Client: Which surface does this nanobody cover on its target, listed as 3-phosphoglycerate kinase from Atopomonas, possibly just one domain?

Target: MLKQIVAWGGLCCALPAWAFPIEVTPQFVGAPLQYEAQALARNMAVLHVRNDTSQAQRCSVRLSNGPEGDQWRRVQLAPGEKAAVSASFQREVVRLRIWLNCQPQ

Starting nanobody: QVQLQESGGGLVEAGGSLRLSCLGSGLFSSLNFMGWFRQAPGKEREFVASIISRSGSTNYADSVKGRFTISRDNAKNTVYLQMSSLKPEDTAVYYCAGFEFGTRAVWGQGTQVTVSS

Co-folded model of the target and the binder:
């Protein structure tokens, strides 16, 4: 019982109190990229992006905790390249929204 | 499999310095994100510092900016946290963590840092 609002899928371990939902909304002009987001602390998350396409990609990432201003990150990814984008917030995150926009360059 | 082991914790007077080490085994070089986190008694784990392997970009919690420096030595499979100007509020168990696409976070066992006034 205790314990057990499970933020991470398929695991039975006790959840950290900071395991908040992350909603990623991708928009890809060309072929899609792979991505995954993870909460690392009550006020911090990381987004991983992998360019499995055959073209170099330019991506912009907008991260919103709602009550704080948005944070922006930009990455460029050669074919096969991976990147991580992190953001920390002053407030505890209840829900994090991420917009991931990538286009061939 | 990657396994992480922290070391370098201990007792230090306020104003002092310590360097924490996080030694990785296995496919350490595959971890793109490495970070330090800490948990004080009765508190939730909080972010301290992170480094992105590919870009070398670093990020710090506001409470440690200017006092702590994260670095990575790929030849030694080690991530460091250089702590200076330590305060009693820095007292905590410090954890190293690593992440890679498609995997769960890997955490070390932690090392105790105690700062006396």
């Amino acid at each position: 019982m205790l314990k057990q609002i499970v933020a991470w899928g398929g695991l039975c371990c006790a959840l950290p109190a900071w395991a908040f939902p992350i909603e990623v909304t991708p928009q890809f002009v060309g072929a899609p990229l792979q991505y995954e987001a993870q909460a690392l602390a009550r006020n911090m998350a990381v987004l991983h992006v992998r360019n499995d396409t055959s073209q170099a990609q330019r991506c912009s990432v907008r991260l919103s905790n709602g009550p704080e201003g948005d944070q922006w990150r930009r990455v460029q990814l050669a074919p096969g390249e991976k990147a991580a984008v992190s953001a920390s917030f002053q407030r505890e995150v209840v829900r994090l929204r991420i917009w991931l926009n990538c286009q061939p360059q | 499999q990657v396994q992480l082991q922290e070391s370098g914790g201990g007792l230090v007077e306020a104003g002092g310095s310590l360097r924490l080490s996080c030694l990785g085994s296995g496919l350490f070089s595959s971890l793109n994100f490495m970070g330090w986190f800490r948990q004080a008694p009765g508190k939730e784990r909080e972010f301290v510092a992170s480094i992105i392997s590919r870009s070398g970009s670093t990020n710090y919690a506001d409470s440690v900016k200017g006092r702590f420096t994260i670095s990575r030595d790929n030849a030694k499979n080690t991530v460091y946290l250089q702590m200076s100007s330590l305060k009693p509020e820095d007292t905590a168990v410090y954890y190293c963590a690593g992440f890679e696409f498609g995997t769960r976070a890997v955490w070390g066992q932690g090392t105790q840092v105690t700062v006396s006034s």

Consultant: Mostly a face of strands, with hydrophobic Leu40, Met44 and Val46 alongside His48 and the stretch from Glu81 to Ala84. Numbering is sequential along each chain, with no antibody scheme. All structures and binding outcomes here are computed, not measured.

Client: What does R104P do in the binder's CDR3?

Consultant: It is predicted to weaken binding. Arg104 has no stable target contact, yet with proline the complex cannot be modelled reliably. Proline may distort the loop. The starting design remains the incumbent.

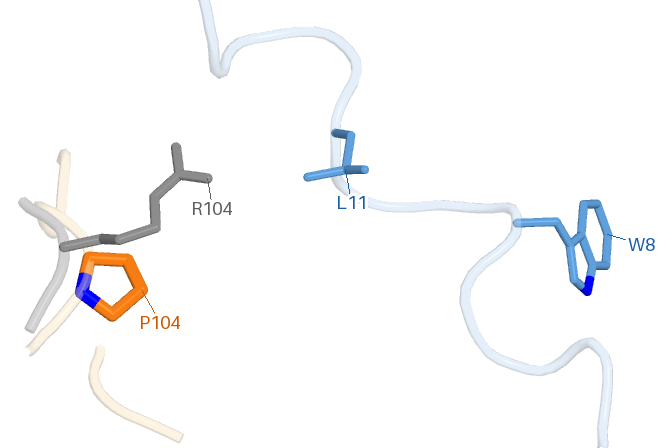
R104P with target Trp8 and Leu11; close-ups show old side chains gray, new ones orange and target residues blue. The close-ups each come from a single predicted structure, whose polar contacts are dashed; a bond that most other predictions lack is treated as absent in the text.

Client: And A105P, next door?

Consultant: Predicted binding is about unchanged. Ala105 has no lasting contact, whereas proline rests against target Gln38 and Leu40. Binder Phe99 meanwhile trades Leu40 for His48, perhaps offsetting the gain. The incumbent stays.

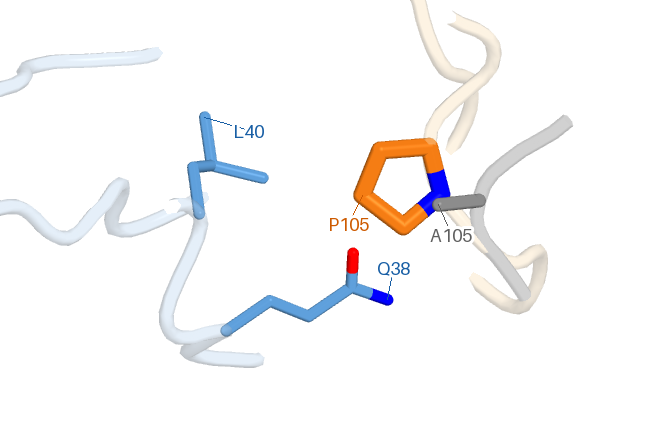
A105P with target Gln38 and Leu40.

Client: How about F33Y with E100L?

Consultant: The predicted effect is negative, and no dependable pose emerges. In the incumbent, CDR1's Phe33 lies on target Leu40, Met44 and Val46, and CDR3's Glu100 forms a salt bridge with Lys82. Either a hydroxyl on that greasy patch or the lost charge could be responsible.

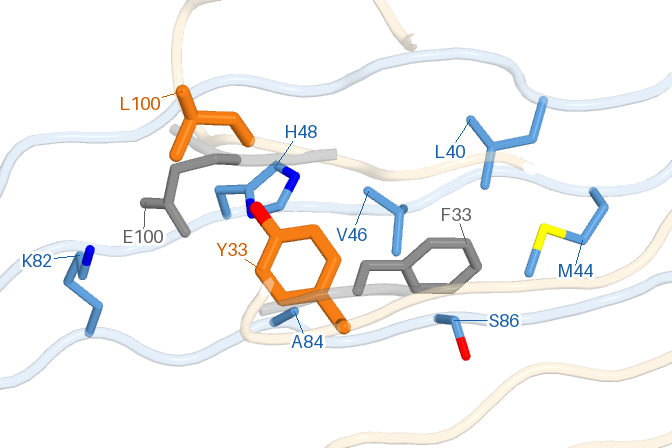
F33Y and E100L on the earlier pose, with target Leu40, Met44, Val46 and Lys82.

Client: R54G with F101S?

Consultant: That design is predicted to bind worse, with its placement uncertain. It removes CDR2's Arg54, which pairs with target Glu81, and CDR3's Phe101, which spans Gln34, Tyr35, Glu36, His48 and Arg50. Serine could hardly cover that area, though the pair cannot be separated here. Neither is kept.

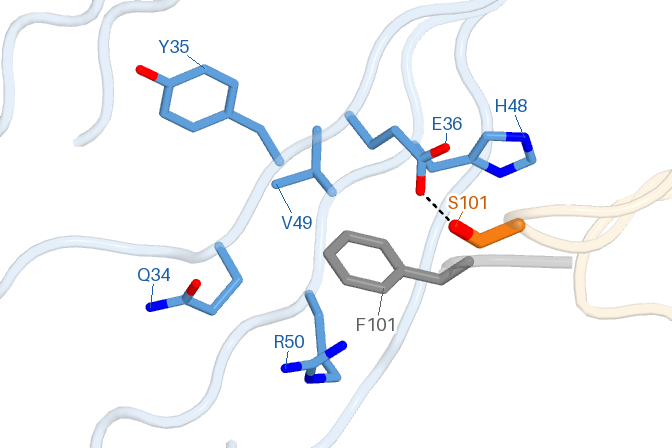
F101S with target Gln34, Tyr35, Glu36, His48 and Arg50.

Client: What about S50Q and I52L in CDR2?

Consultant: They are level with the incumbent by the score, so it stays. Ser50 only grazes the target, while glutamine hydrogen-bonds to the Ala84 backbone, and residue 52 moves from Ala84 to Ala83. The binder shifts and its Phe33 leaves the hydrophobic patch, so gains and losses may cancel.

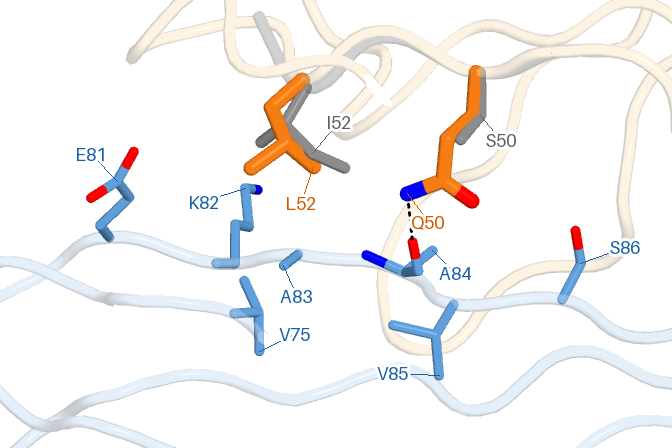
I52L and S50Q, with the old binder laid onto the new pose, beside target Ala83 and Ala84.

Client: R54Q with T103A?

Consultant: The predicted effect is neutral, and the incumbent holds. Gln54 still touches target Glu81 but loses arginine's salt bridge and its hydrogen bond to the Lys82 backbone, suggesting both are dispensable. CDR3 position 103 only brushes the target either way.

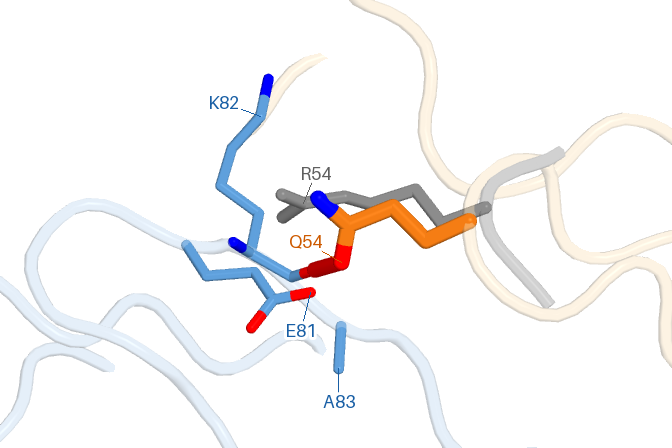
R54Q with target Glu81, Lys82 and Ala83.

Client: F33M with R54I?

Consultant: Predicted binding hardly moves, so neither is adopted. Met33 keeps target Val46 and reaches Ala84 but gives up Leu40 and Met44. Ile54 leans on Lys82 in place of the Glu81 salt bridge. A flexible hydrophobic residue seems tolerable at 33, at least in this pairing.

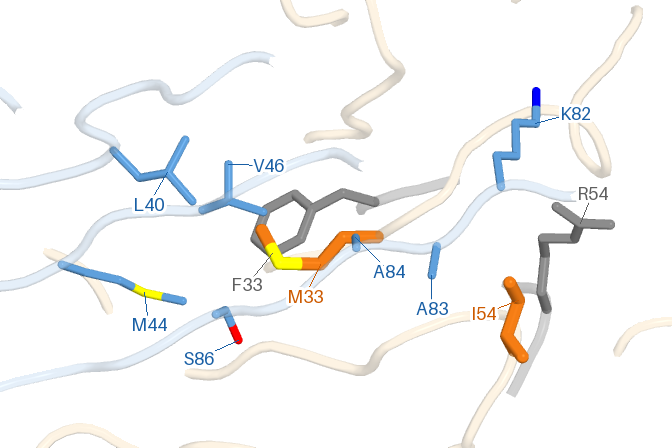
F33M and R54I with target Leu40, Met44, Val46, Lys82 and Ala84.

Client: I52D with R54G?

Consultant: This design is predicted to strengthen binding and becomes the incumbent. Asp52 sits against target Ala84 as isoleucine did, Gly54 makes no persistent contact, and binder Phe33 now also reaches Ala84. Smaller side chains may let CDR2 settle better, but the contacts explain little, and neither substitution alone earns the credit.

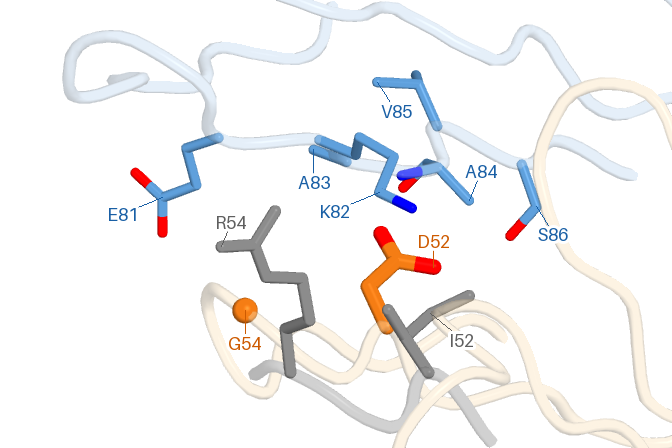
I52D and R54G with target Glu81, Lys82 and Ala84.

Client: From there, N32Q with D52Y?

Consultant: It is predicted to destabilize the complex severely, leaving no credible pose. In the incumbent, CDR1's Asn32 skims target His48 and Lys82 through Ala84, while Asp52 lies against Ala84. Both replacements are larger, and tyrosine especially may crowd that strand.

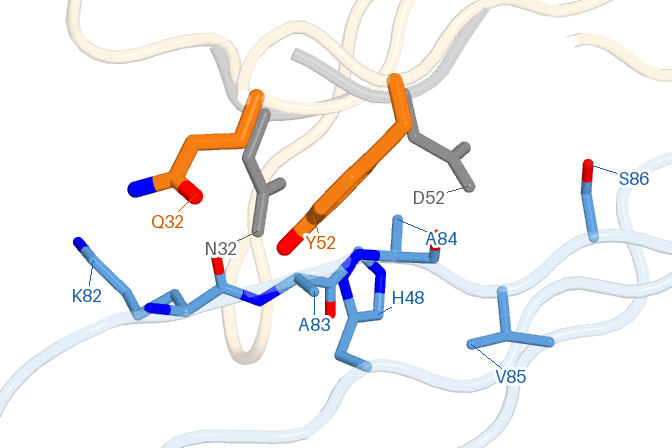
D52Y and N32Q on the earlier pose, with target His48, Lys82, Ala83 and Ala84.

Client: F33Y with E100Y?

Consultant: That is far inferior by the score, with no trustworthy arrangement. Again binder Phe33 gains a hydroxyl at the hydrophobic patch while the salt bridge to target Lys82 is forfeited, so the blame remains unresolved.

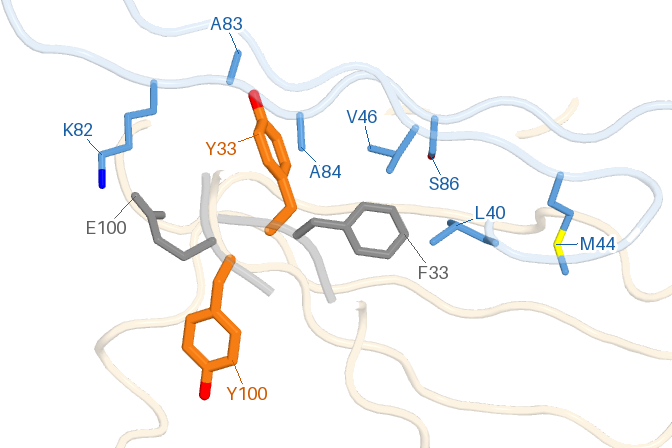
F33Y and E100Y with target Leu40, Met44, Val46 and Lys82.

Client: D52Y with E100G?

Consultant: The predicted effect is strongly negative, and the binder finds no settled position. Tyrosine replaces a compact residue against target Ala84, and glycine cannot pair with Lys82. Either could suffice. The incumbent stands.

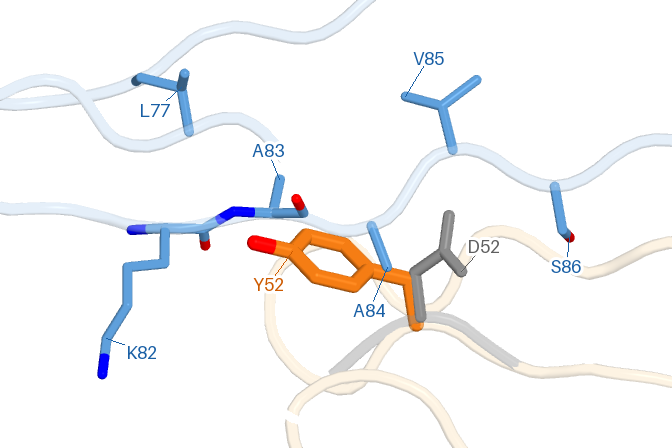
D52Y on the earlier pose, with target Ala84, Val85 and Ser86.

Client: What about E100R alone?

Consultant: It is predicted to bind worse and is dropped. Glu100 lies against target Lys82 and pairs with its charge, whereas arginine merely brushes His48. This isolates position 100 and suggests it needs an acid, consistent with the leucine, tyrosine and glycine designs.

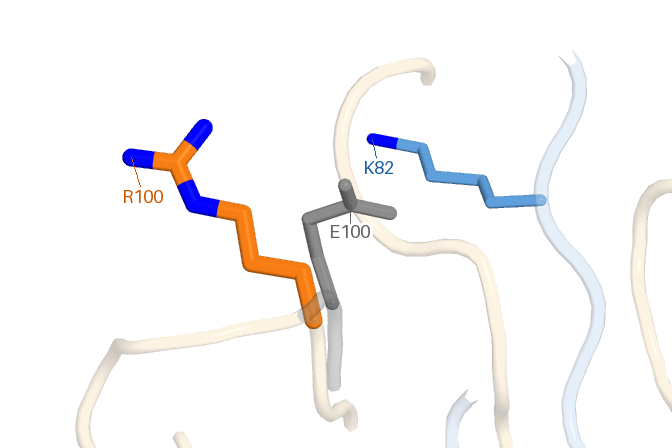
E100R with target Lys82.

Client: N32L with E100D?

Consultant: The pair is predicted to stabilize the complex, giving a new incumbent. Leu32 nestles against target His48, Lys82 and Ala83, which asparagine only skimmed, and the shorter Asp100 preserves the salt bridge. Binder Asp52 and Asn59 also gain hydrogen bonds to Ser86. Fuller nonpolar contact plus that network plausibly helps, though the substitutions' shares are unknown.

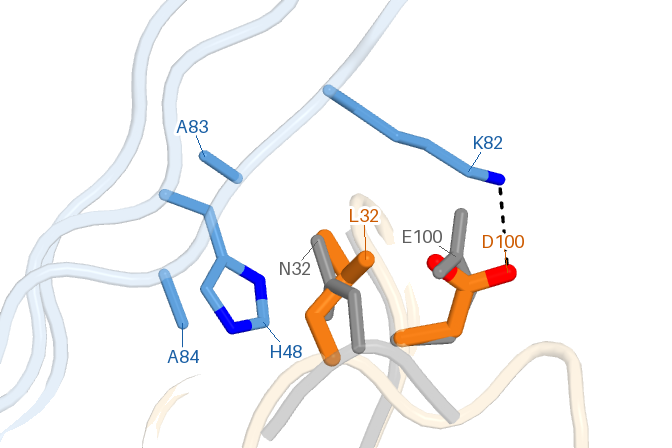
N32L and E100D with target His48, Lys82, Ala83 and Ala84.

Client: F101N with G102R in CDR3?

Consultant: They are predicted to weaken binding sharply, and no reliable pose remains. Phe101's broad contact from target Gln34 to Arg50 is given over to a small polar residue. Gly102 hydrogen-bonds through its backbone to Glu36, perhaps in a geometry arginine cannot adopt. Both are discarded.

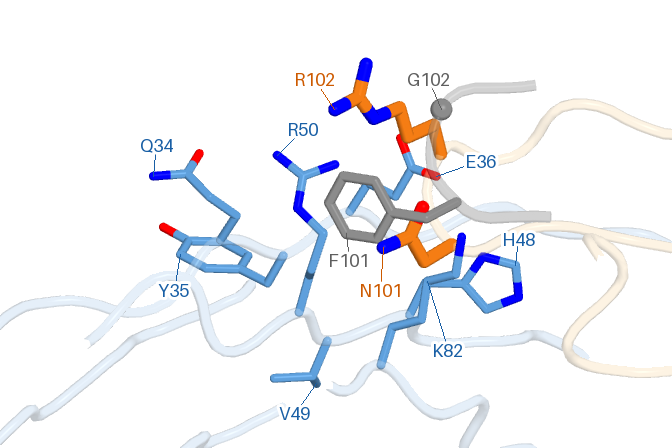
F101N and G102R on the earlier pose, with target Gln34, Tyr35, Glu36, His48 and Arg50.

Client: F33W?

Consultant: It is inferior by the score, so Phe33 stays. Tryptophan retains the hydrophobic contacts, adds target Ala84 and hydrogen-bonds to Ser86. However, binder Asp52 loses its bonds to Ser86, and Asn59 its bond to Arg73. The bigger ring seems to disrupt its neighbours.

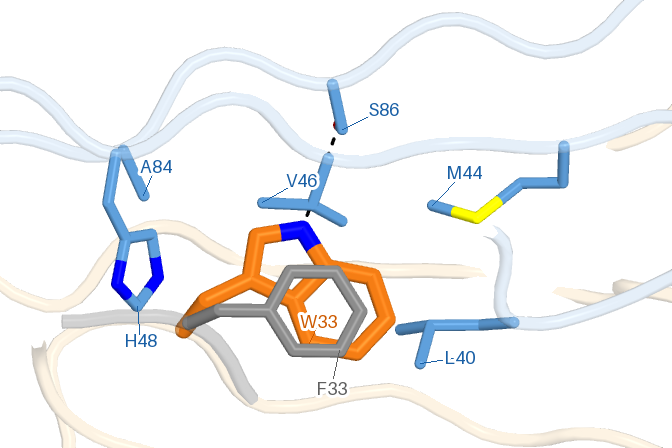
F33W with target Leu40, Met44, Val46, Ala84 and Ser86.

Client: And A105P on this incumbent?

Consultant: It is predicted to bind far better and is adopted. Ala105 only grazes target Gln38 and Leu40, while proline sits firmly on both, although binder Phe101 loses a backbone hydrogen bond to His48. Proline may also stiffen CDR3. It made the same contacts earlier without benefit, so its value apparently depends on the intervening substitutions, in a way the contacts don't settle.

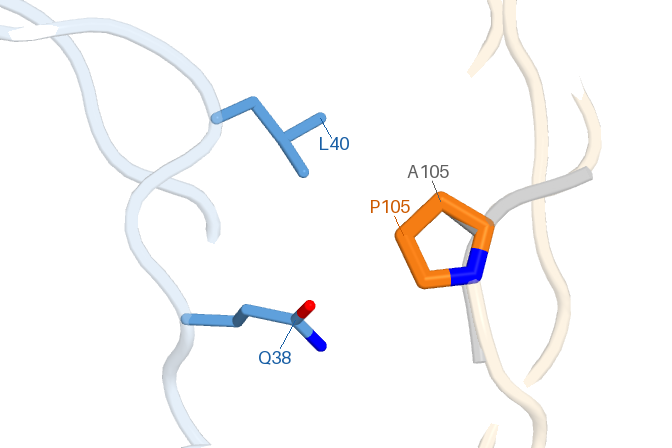
A105P with target Gln38 and Leu40.

Client: Which design is best overall?

Consultant: That one, carrying N32L, I52D, R54G, E100D and A105P. It is predicted to bind far better than the start, with a confidently modelled interface.

Final nanobody: QVQLQESGGGLVEAGGSLRLSCLGSGLFSSLLFMGWFRQAPGKEREFVASIDSGSGSTNYADSVKGRFTISRDNAKNTVYLQMSSLKPEDTAVYYCAGFDFGTRPVWGQGTQVTVSS

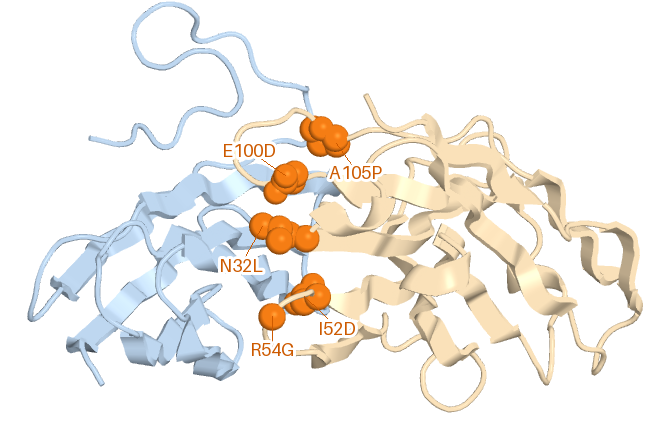
The final complex, with target pale blue, binder pale orange and side chains differing from the start as orange spheres.

Client: So what does this target want from a binder?

Consultant: The predictions favor hydrophobic cover for the target's Leu40, Met44 and Val46 patch, supplied by binder Phe33, Phe37, Phe47 and Phe99. Beside it, they favor a broad ring at 101 against target Tyr35, His48 and Arg50, Gly102 bonding to Glu36, leucine at 32 near His48 and Ala83, and, in this setting, proline at 105 on Gln38 and Leu40.

On the polar side, they favor an acid at binder position 100 for target Lys82, and compact hydrogen-bonding residues, Ser50, Asp52 and Asn59, around Ser86. Arginine at 54 appears unnecessary.

They disfavor proline at 104, tryptophan at 33 and arginine at 100. Tyrosine at 33 or 52, uncharged residues at 100, small polar residues at 101 and arginine at 102 also look best avoided, though that evidence comes only from paired substitutions.